Target, an RlpA-like double-psi beta-barrel domain-containing protein from Bdelloidea: MLFSLIVAVGYTACGTLHSRFDMVAALNAPQFDPHTPNGNPNKNSLCNRRMRVQGPSGSVDVAIVDRCPVCKTGDVDLNEAAFAKIGSTSAGRIRIRWHWL

Starting design, a 90-residue minibinder: DDAAAAEDPNAVPITISPRRLRRFLRVARRAARRLGYRRVRLLSHRAYREPYGGNRLRIRVRLGPRTAYVFFDYDGGPILSSQLAIEPPQ

Folding the sequences together gives this model.
């Protein structure tokens, strides 16, 4: 499942800054957080790992750079540019499948 | 129903000093101004430690006609990350 739920406040969980044009995503907290060492998300082993996300209008490859604290297991929150590659931006919420690359 | 958002069921509640809470709220206000919201009112807050050892602060704020959650990861000193999630309209 995919939401556009989170908005940049400052640095992402991986400690980086990104624009809405970058091909990046936030992984749901239940899958992201177990890989965070000693409570420092900047050092999470999933940071900058890539996944292929398949949606109604195609697929897109994205790097995980953030955590989505309001997402459920299986959810990925794509930034605007990545979302536009796989679905109608007017839908807001679409069904997806993804796998690690 | 602030307790429902994205908290691990095994997380342990912790306290946060008023001084530290005011600092996090200033960060949230700065972010809200960038989104075009002039006023930010604190509605509730909850600090907790995840089973993975990290401290988190979740605040709920009023942003004009909308509400939002802001999440912070922190340790004894700095803010390590933050995310803002605007709640859907009711």
């Amino acid at each position: 499942m995919l939401f556009s739920l989170i908005v940049a406040v400052g640095y992402t969980a991986c400690g980086t800054l990104h624009s809405r044009f970058d091909m990046v995503a936030a992984l749901n907290a239940p899958q992201f957080d177990p890989h965070t060492p000693n409570g420092n998300p900047n050092k999470n082993s999933l940071c900058n790992r890539r996944m292929r996300v398949q949606g109604p209008s195609g697929s897109v490859d994205v790097a995980i750079v953030d955590r989505c604290p309001v997402c459920k297991t299986g959810d990925v929150d794509l930034n605007e540019a990545a979302f536009a590659k796989i679905g109608s931006t007017s839908a807001g919420r679409i069904r997806i499948r993804w796998h690690w690359l | 129903d602030d307790a429902a958002a994205a908290e691990d069921p095994n997380a342990v509640p912790i306290t946060i000093s008023p001084r530290r809470l005011r600092r996090f709220l200033r960060v949230a206000r700065r972010a809200a101004r960038r989104l075009g919201y002039r006023r930010v009112r604190l509605l509730s807050h909850r600090a907790y430690r995840e089973p993975y050892g990290g401290n988190r602060l979740r605040i709920r704020v009023r942003l004009g006609p909308r509400t939002a959650y802001v999440f912070f990861d922190y340790d004894g000193g700095p803010i390590l990350s933050s995310q803002l999630a605007i709640e859907p309209p009711q």

The site combines the target's largely hydrophobic N-terminal stretch, a mostly polar region from Asp33 to Asn42, and a patch where charged Asp66 and Arg67 lie beside nonpolar Pro69 and Val70. All structures and binding effects here are computed, not measured. Each variant changes the binder and is compared with the reference, the best design up to that point.

## Variant 1

Q: What happens with aspartate in place of Tyr52 and threonine in place of Phe71?

A: The modelled interaction gets much weaker. In the reference, loop residue Tyr52 rests on target Asp33 and Pro34 and shares a backbone hydrogen bond with target Gly39, while Phe71 in strand 3 covers target Pro69 and Val70. With both rings gone, the binder cannot be placed reliably, and neither change can be blamed alone.

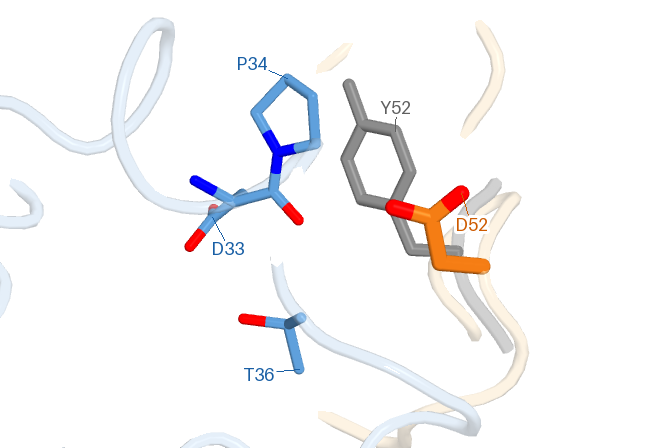
Aspartate (orange) in place of Tyr52 (gray), laid onto the reference pose, with target Asp33, Pro34 and Thr36 in blue. The close-ups each come from a single predicted structure, whose polar contacts are dashed; the text counts only contacts that most of the models share.

## Variant 2

Q: How does leucine in place of Phe71 fare?

A: It is predicted to weaken binding greatly, leaving no dependable pose. Leucine is still hydrophobic, so target Pro69 and Val70 probably need the reach or flat face of the ring. Aromatic rings often stack well against proline.

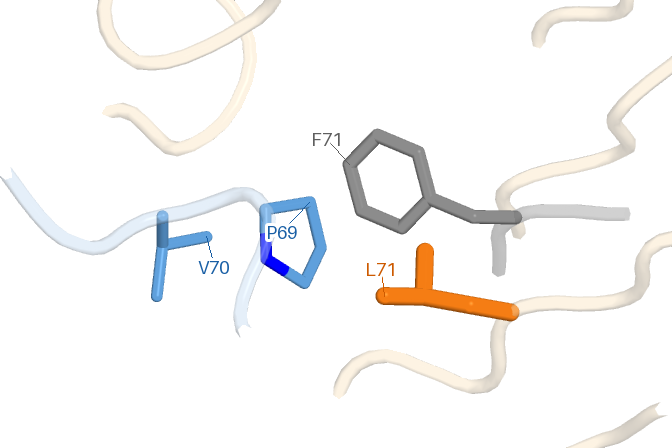
Leucine in place of Phe71, with target Pro69 and Val70.

## Variant 3

Q: What follows from aspartate in place of Ala6 and leucine in place of Ala85?

A: The calculation strongly disfavors the pair. Ala6, in a loop, touches target Pro69, and Ala85 in strand 4 touches target Val70. The variant has no trustworthy pose. Charge beside a nonpolar patch or crowding by leucine could each be responsible.

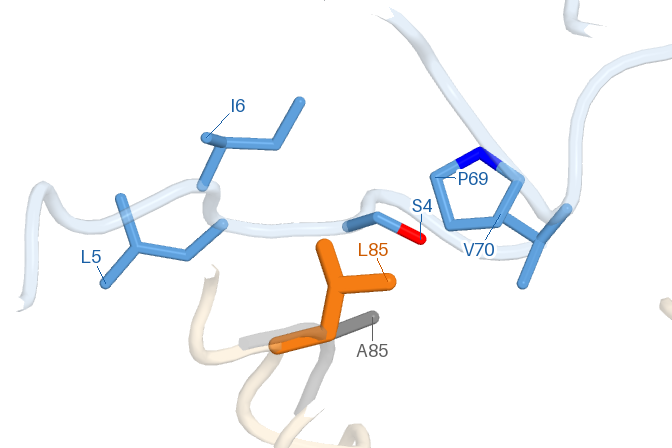
Leucine in place of Ala85, with target Leu5, Ile6, Pro69 and Val70.

## Variant 4

Q: What does glycine in place of Tyr52 do?

A: Predicted binding is about the same, and the reference stays. Glycine gives up the packing against target Asp33 and Pro34 and only grazes target Asn38 and Gly39. The tyrosine ring therefore seems dispensable, despite its contacts.

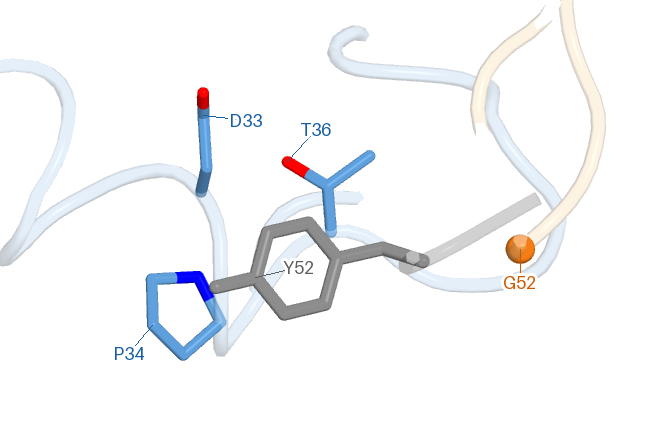
Glycine in place of Tyr52, with target Asp33, Pro34 and Thr36.

## Variant 5

Q: What is the effect of glutamate in place of Leu80?

A: It is expected to hurt badly. Leu80, in strand 4, lies against target Asn40 and Pro41, and its backbone hydrogen-bonds to target Asn42. No convincing complex emerges with glutamate, which suggests that this spot prefers a nonpolar side chain over the proline, even between asparagines.

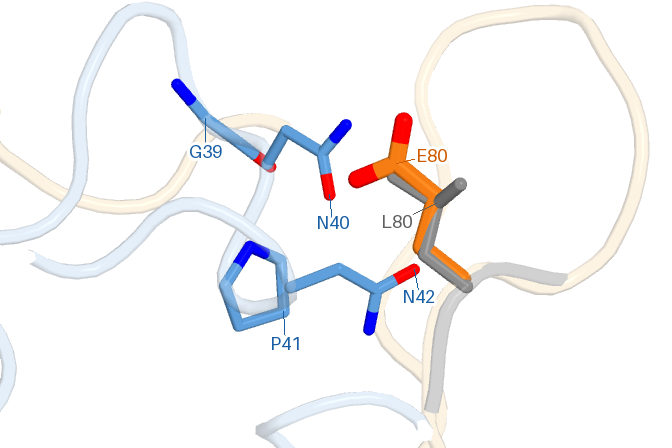
Glutamate in place of Leu80, laid onto the reference pose, with target Asn40, Pro41 and Asn42.

## Variant 6

Q: What happens with leucine in place of Ala4 and isoleucine in place of Pro88?

A: The modelled interaction gets stronger, and both loop changes enter the reference. Neither old residue has a lasting target contact, nor does Leu4. Ile88, however, lies along target Leu2, Phe3 and Ser4 and pairs its backbone with that of Leu2. Unlike proline, isoleucine has a backbone NH and suits an extended strand, making it the likelier contributor, though it is not tested alone.

Binder Tyr69 also gains contact with target Phe3, while binder Leu35 and Leu84 switch from target Val7 to Ile6.

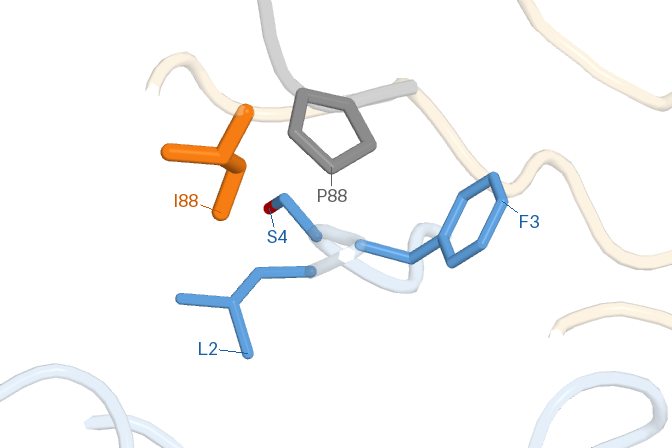
Isoleucine in place of Pro88, with target Leu2, Phe3 and Ser4.

## Variant 7

Q: How do glutamate in place of Ala3 and threonine in place of Phe71 fare?

A: Together they are expected to reduce affinity. Binder position 3 has no stable contact either way, while Thr71 loses the ring's hold on target Pro69 and Val70. The binder shifts, bringing its Glu7 onto target Pro69 and its Asp8 near target Arg67 and Asp33. The new packing and the salt bridge to Arg67 apparently do not repay the loss.

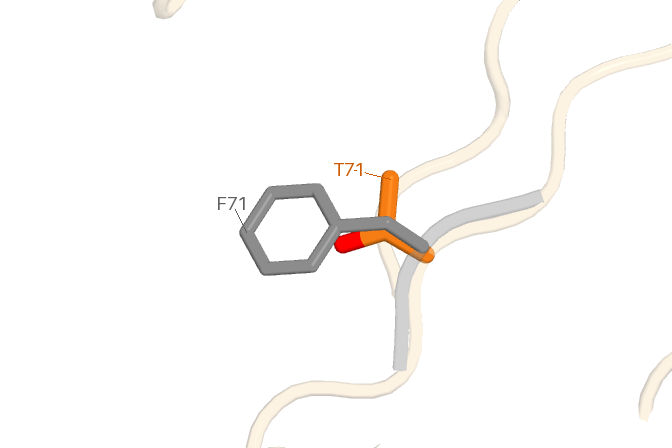
Threonine in place of Phe71, with the old binder laid onto the new pose and no target residue near enough to draw.

## Variant 8

Q: What comes of isoleucine in place of Ser82 and arginine in place of Ile86?

A: Binding is predicted to weaken sharply, and no reliable pose remains. In the reference's strand 4, Ser82 touches target Val9, while Ile86 meets target Ile6 and shares a backbone hydrogen bond with target Ser4. Arginine may bring charge into a hydrophobic contact, or branched isoleucine may crowd position 82.

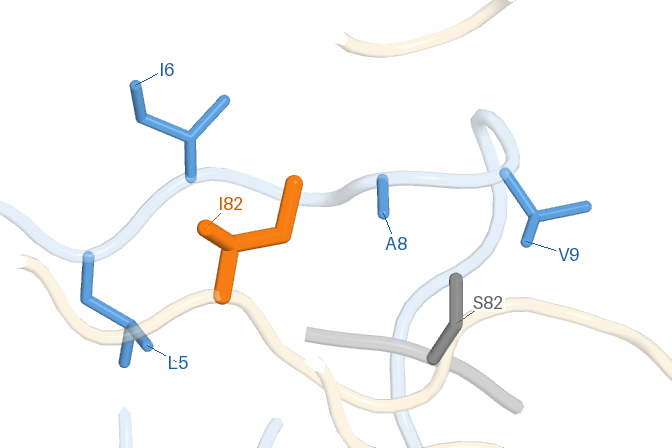
Isoleucine in place of Ser82, laid onto the reference pose, with target Ile6, Ala8 and Val9.

## Variant 9

Q: What about phenylalanine in place of Ala3 and valine in place of Tyr52?

A: This pair is heavily disfavored by the calculation. Binder Phe3 finds no steady partner, and Val52 keeps the contacts with target Asp33 and Gly39 but loses Pro34. Binder Leu84 moves its backbone bond from target Ile6 back to Val7, hinting at altered strand pairing. Since glycine is tolerated at position 52, the local contacts do not explain so large a loss.

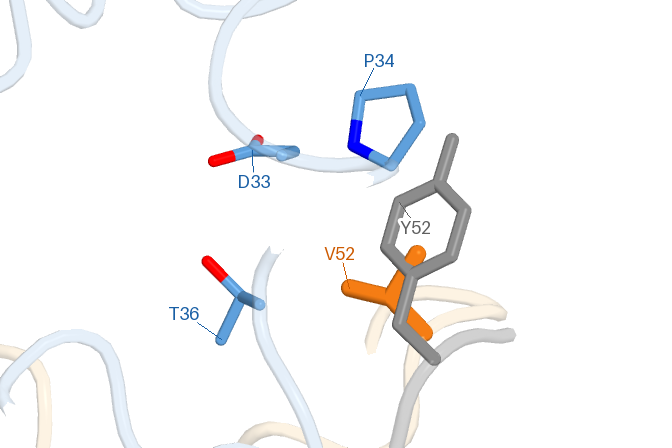
Valine in place of Tyr52, with target Asp33, Pro34 and Thr36.

## Variant 10

Q: What does valine in place of Phe71 do?

A: The modelled interaction gets far weaker, with no credible placement of the binder. Like leucine and threonine, valine lacks the broad ring that covers target Pro69 and Val70. Shape appears to matter here as well as hydrophobicity.

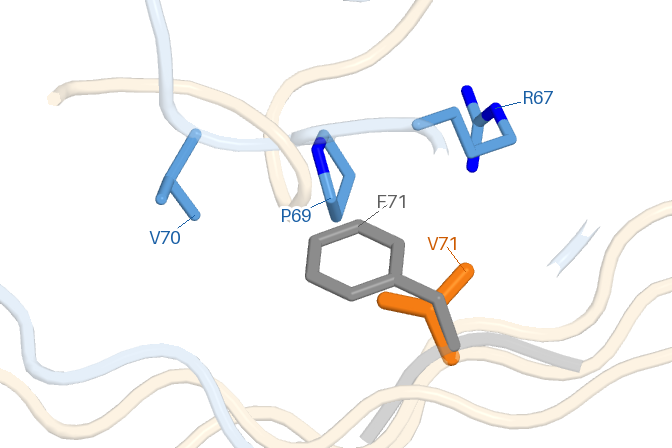
Valine in place of Phe71, laid onto the reference pose, with target Arg67, Pro69 and Val70.

## Variant 11

Q: What is the effect of methionine in place of Ser82?

A: It is expected to enhance affinity and is carried forward. Met82 keeps the contact with target Val9 and adds a backbone hydrogen bond with target Tyr11. Binder Arg34 now also bonds to the backbone of target Val9. A flexible, unbranched nonpolar side chain may help this target loop settle against strand 4.

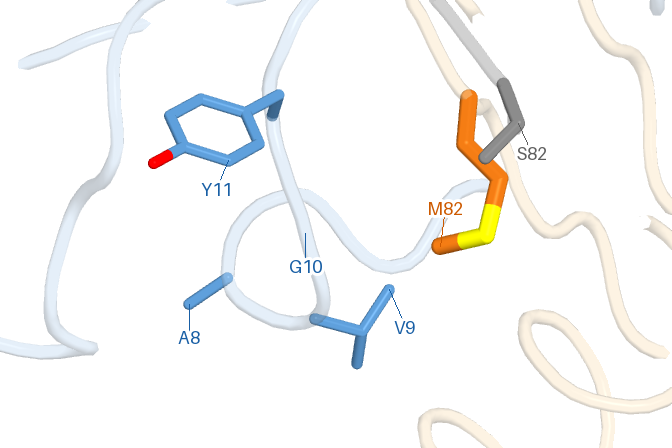
Methionine in place of Ser82, with target Ala8, Val9, Gly10 and Tyr11.

## Variant 12

Q: What follows from isoleucine in place of Leu35 and histidine in place of Tyr69?

A: The calculation favors the pair, and both join the reference. In helix 1, Ile35 retains target Ile6 but lets go of Val9. In strand 3, His69 rests on target Phe3 as tyrosine did.

Elsewhere, binder Glu7 gains a salt bridge with target Arg67 and touches Pro69, though it also nears the like-charged Asp33. Binder Glu50 and Tyr52 draw away from that aspartate. These indirect shifts may explain the gain, but neither change can be credited separately.

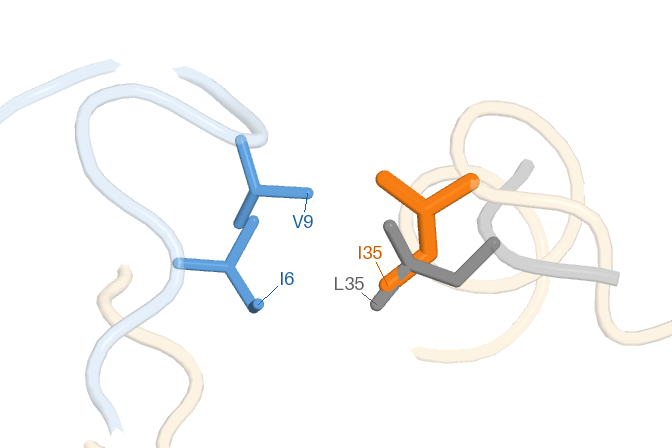
Isoleucine in place of Leu35, with target Ile6 and Val9.

## Variant 13

Q: How do glutamine in place of Arg34 and asparagine in place of Gly54 fare?

A: They are expected to reduce affinity severely, and the pose becomes uncertain. Arg34 reaches from helix 1 to hydrogen-bond with the target backbone at Val9 and His18, while Gly54 in strand 2 just brushes target Gly39. Glutamine may be too short, or position 54 may need glycine's flexibility.

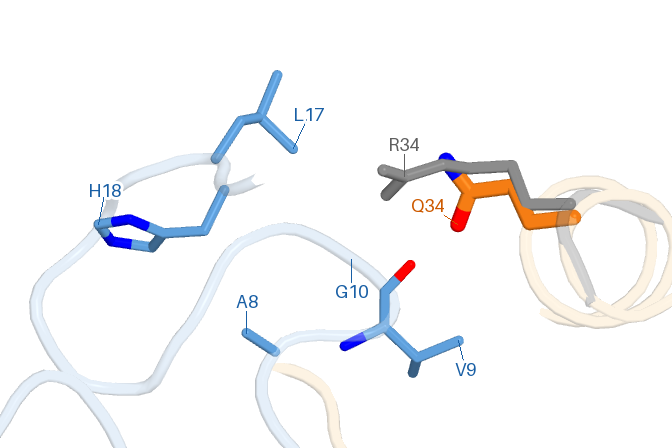
Glutamine in place of Arg34, laid onto the reference pose, with target Val9, Leu17 and His18.

## Variant 14

Q: What happens with asparagine in place of Arg34 and lysine in place of Gln83?

A: The pair is predicted to weaken binding greatly, with no well-defined complex. Asparagine probably cannot span arginine's distance to the target backbone. Gln83, in strand 4, hydrogen-bonds to target Asp66 and Arg67 and lies against Arg67 and Pro69. Lysine could attract the aspartate, but it would face the arginine's positive charge and cannot accept a hydrogen bond. Either change could cause the loss.

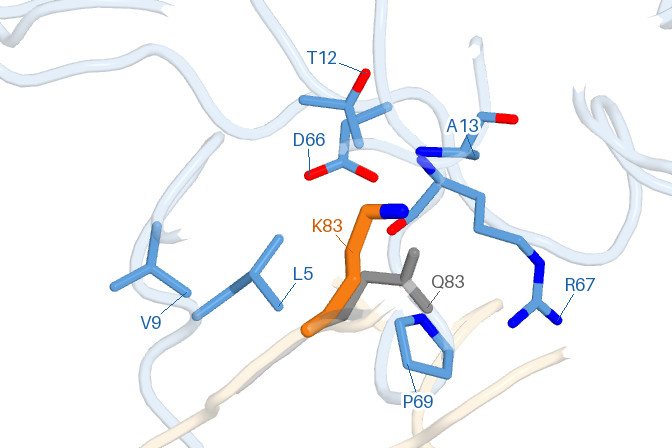
Lysine in place of Gln83, laid onto the reference pose, with target Asp66, Arg67 and Pro69.

## Variant 15

Q: What comes of glutamate in place of Ile86 and proline in place of Ile88?

A: These changes are expected to hurt a great deal, and the binder finds no settled position. The isoleucines pair their backbones with target Ser4 and Leu2, respectively, and between them cover target Leu2, Phe3 and Ile6. Glutamate adds charge and proline removes a backbone NH, so both plausibly disturb this pairing.

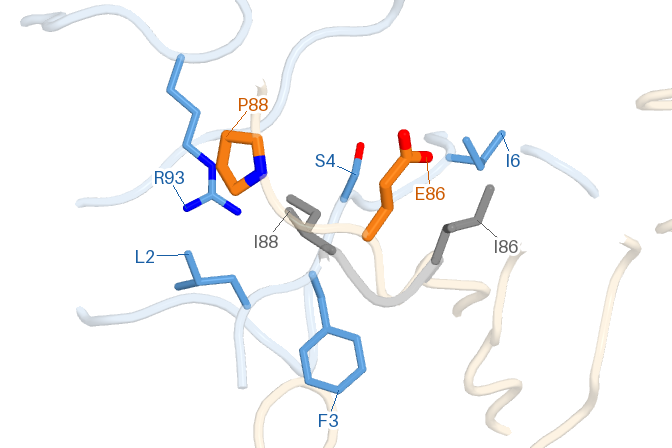
Glutamate in place of Ile86 and proline in place of Ile88, laid onto the reference pose, with target Leu2, Phe3, Ser4 and Ile6.

## Variant 16

Q: What about leucine in place of Arg58 and tyrosine in place of Gln83?

A: The modelled interaction gets much weaker. Arg58 in strand 2 only skims target Phe3, and leucine makes no lasting contact. Tyr83 lies against target Arg67, Cys68 and Pro69 and hydrogen-bonds to Asp77, but loses glutamine's bonds to Asp66 and Arg67. Binder Asp73 also loses its salt bridge to target Arg67, and binder Ala85 its contact with target Leu5. The ring may disrupt this network, although its effect is not isolated.

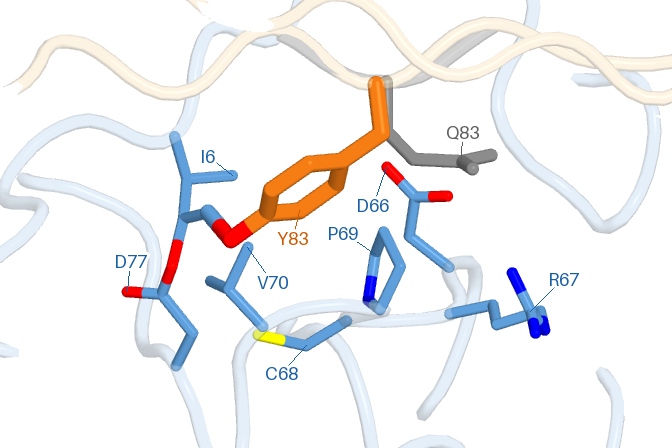
Tyrosine in place of Gln83, with target Asp66, Arg67, Pro69 and Asp77.

## What this target wants

The best design is variant 12, which carries Leu4, Ile35, His69, Met82 and Ile88 and is predicted to bind far more strongly than the start.

Final sequence: DDALAAEDPNAVPITISPRRLRRFLRVARRAARRIGYRRVRLLSHRAYREPYGGNRLRIRVRLGPRTAHVFFDYDGGPILSMQLAIEIPQ

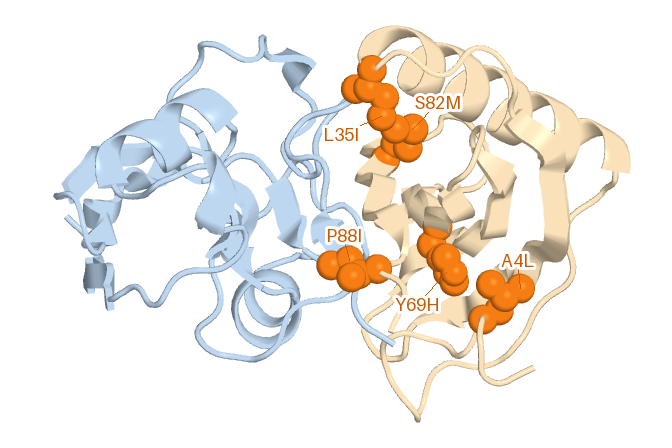
The final complex, with the target pale blue, the binder pale orange and side chains that differ from the start as orange spheres.

The predictions favor a binder strand paired with the target's N-terminal stretch, through the backbones of binder Met82, Leu84, Ile86 and Ile88. Nonpolar side chains suit this edge, with binder Ala31 and Ile35 covering target Val9 and Ile6 alongside it.

They also favor an aromatic ring at binder position 71 over target Pro69 and Val70, and leucine at 80 against target Pro41. Evidence from paired changes, which is less certain, supports a hydrogen-bonding glutamine at 83, a long arginine at 34 and a small alanine at 85. The ring at binder position 52 appears optional.

The calculations disfavor smaller side chains at binder position 71 and negative charge at 80. More tentatively, they argue against charge at 86, lysine or tyrosine at 83, and proline at 88.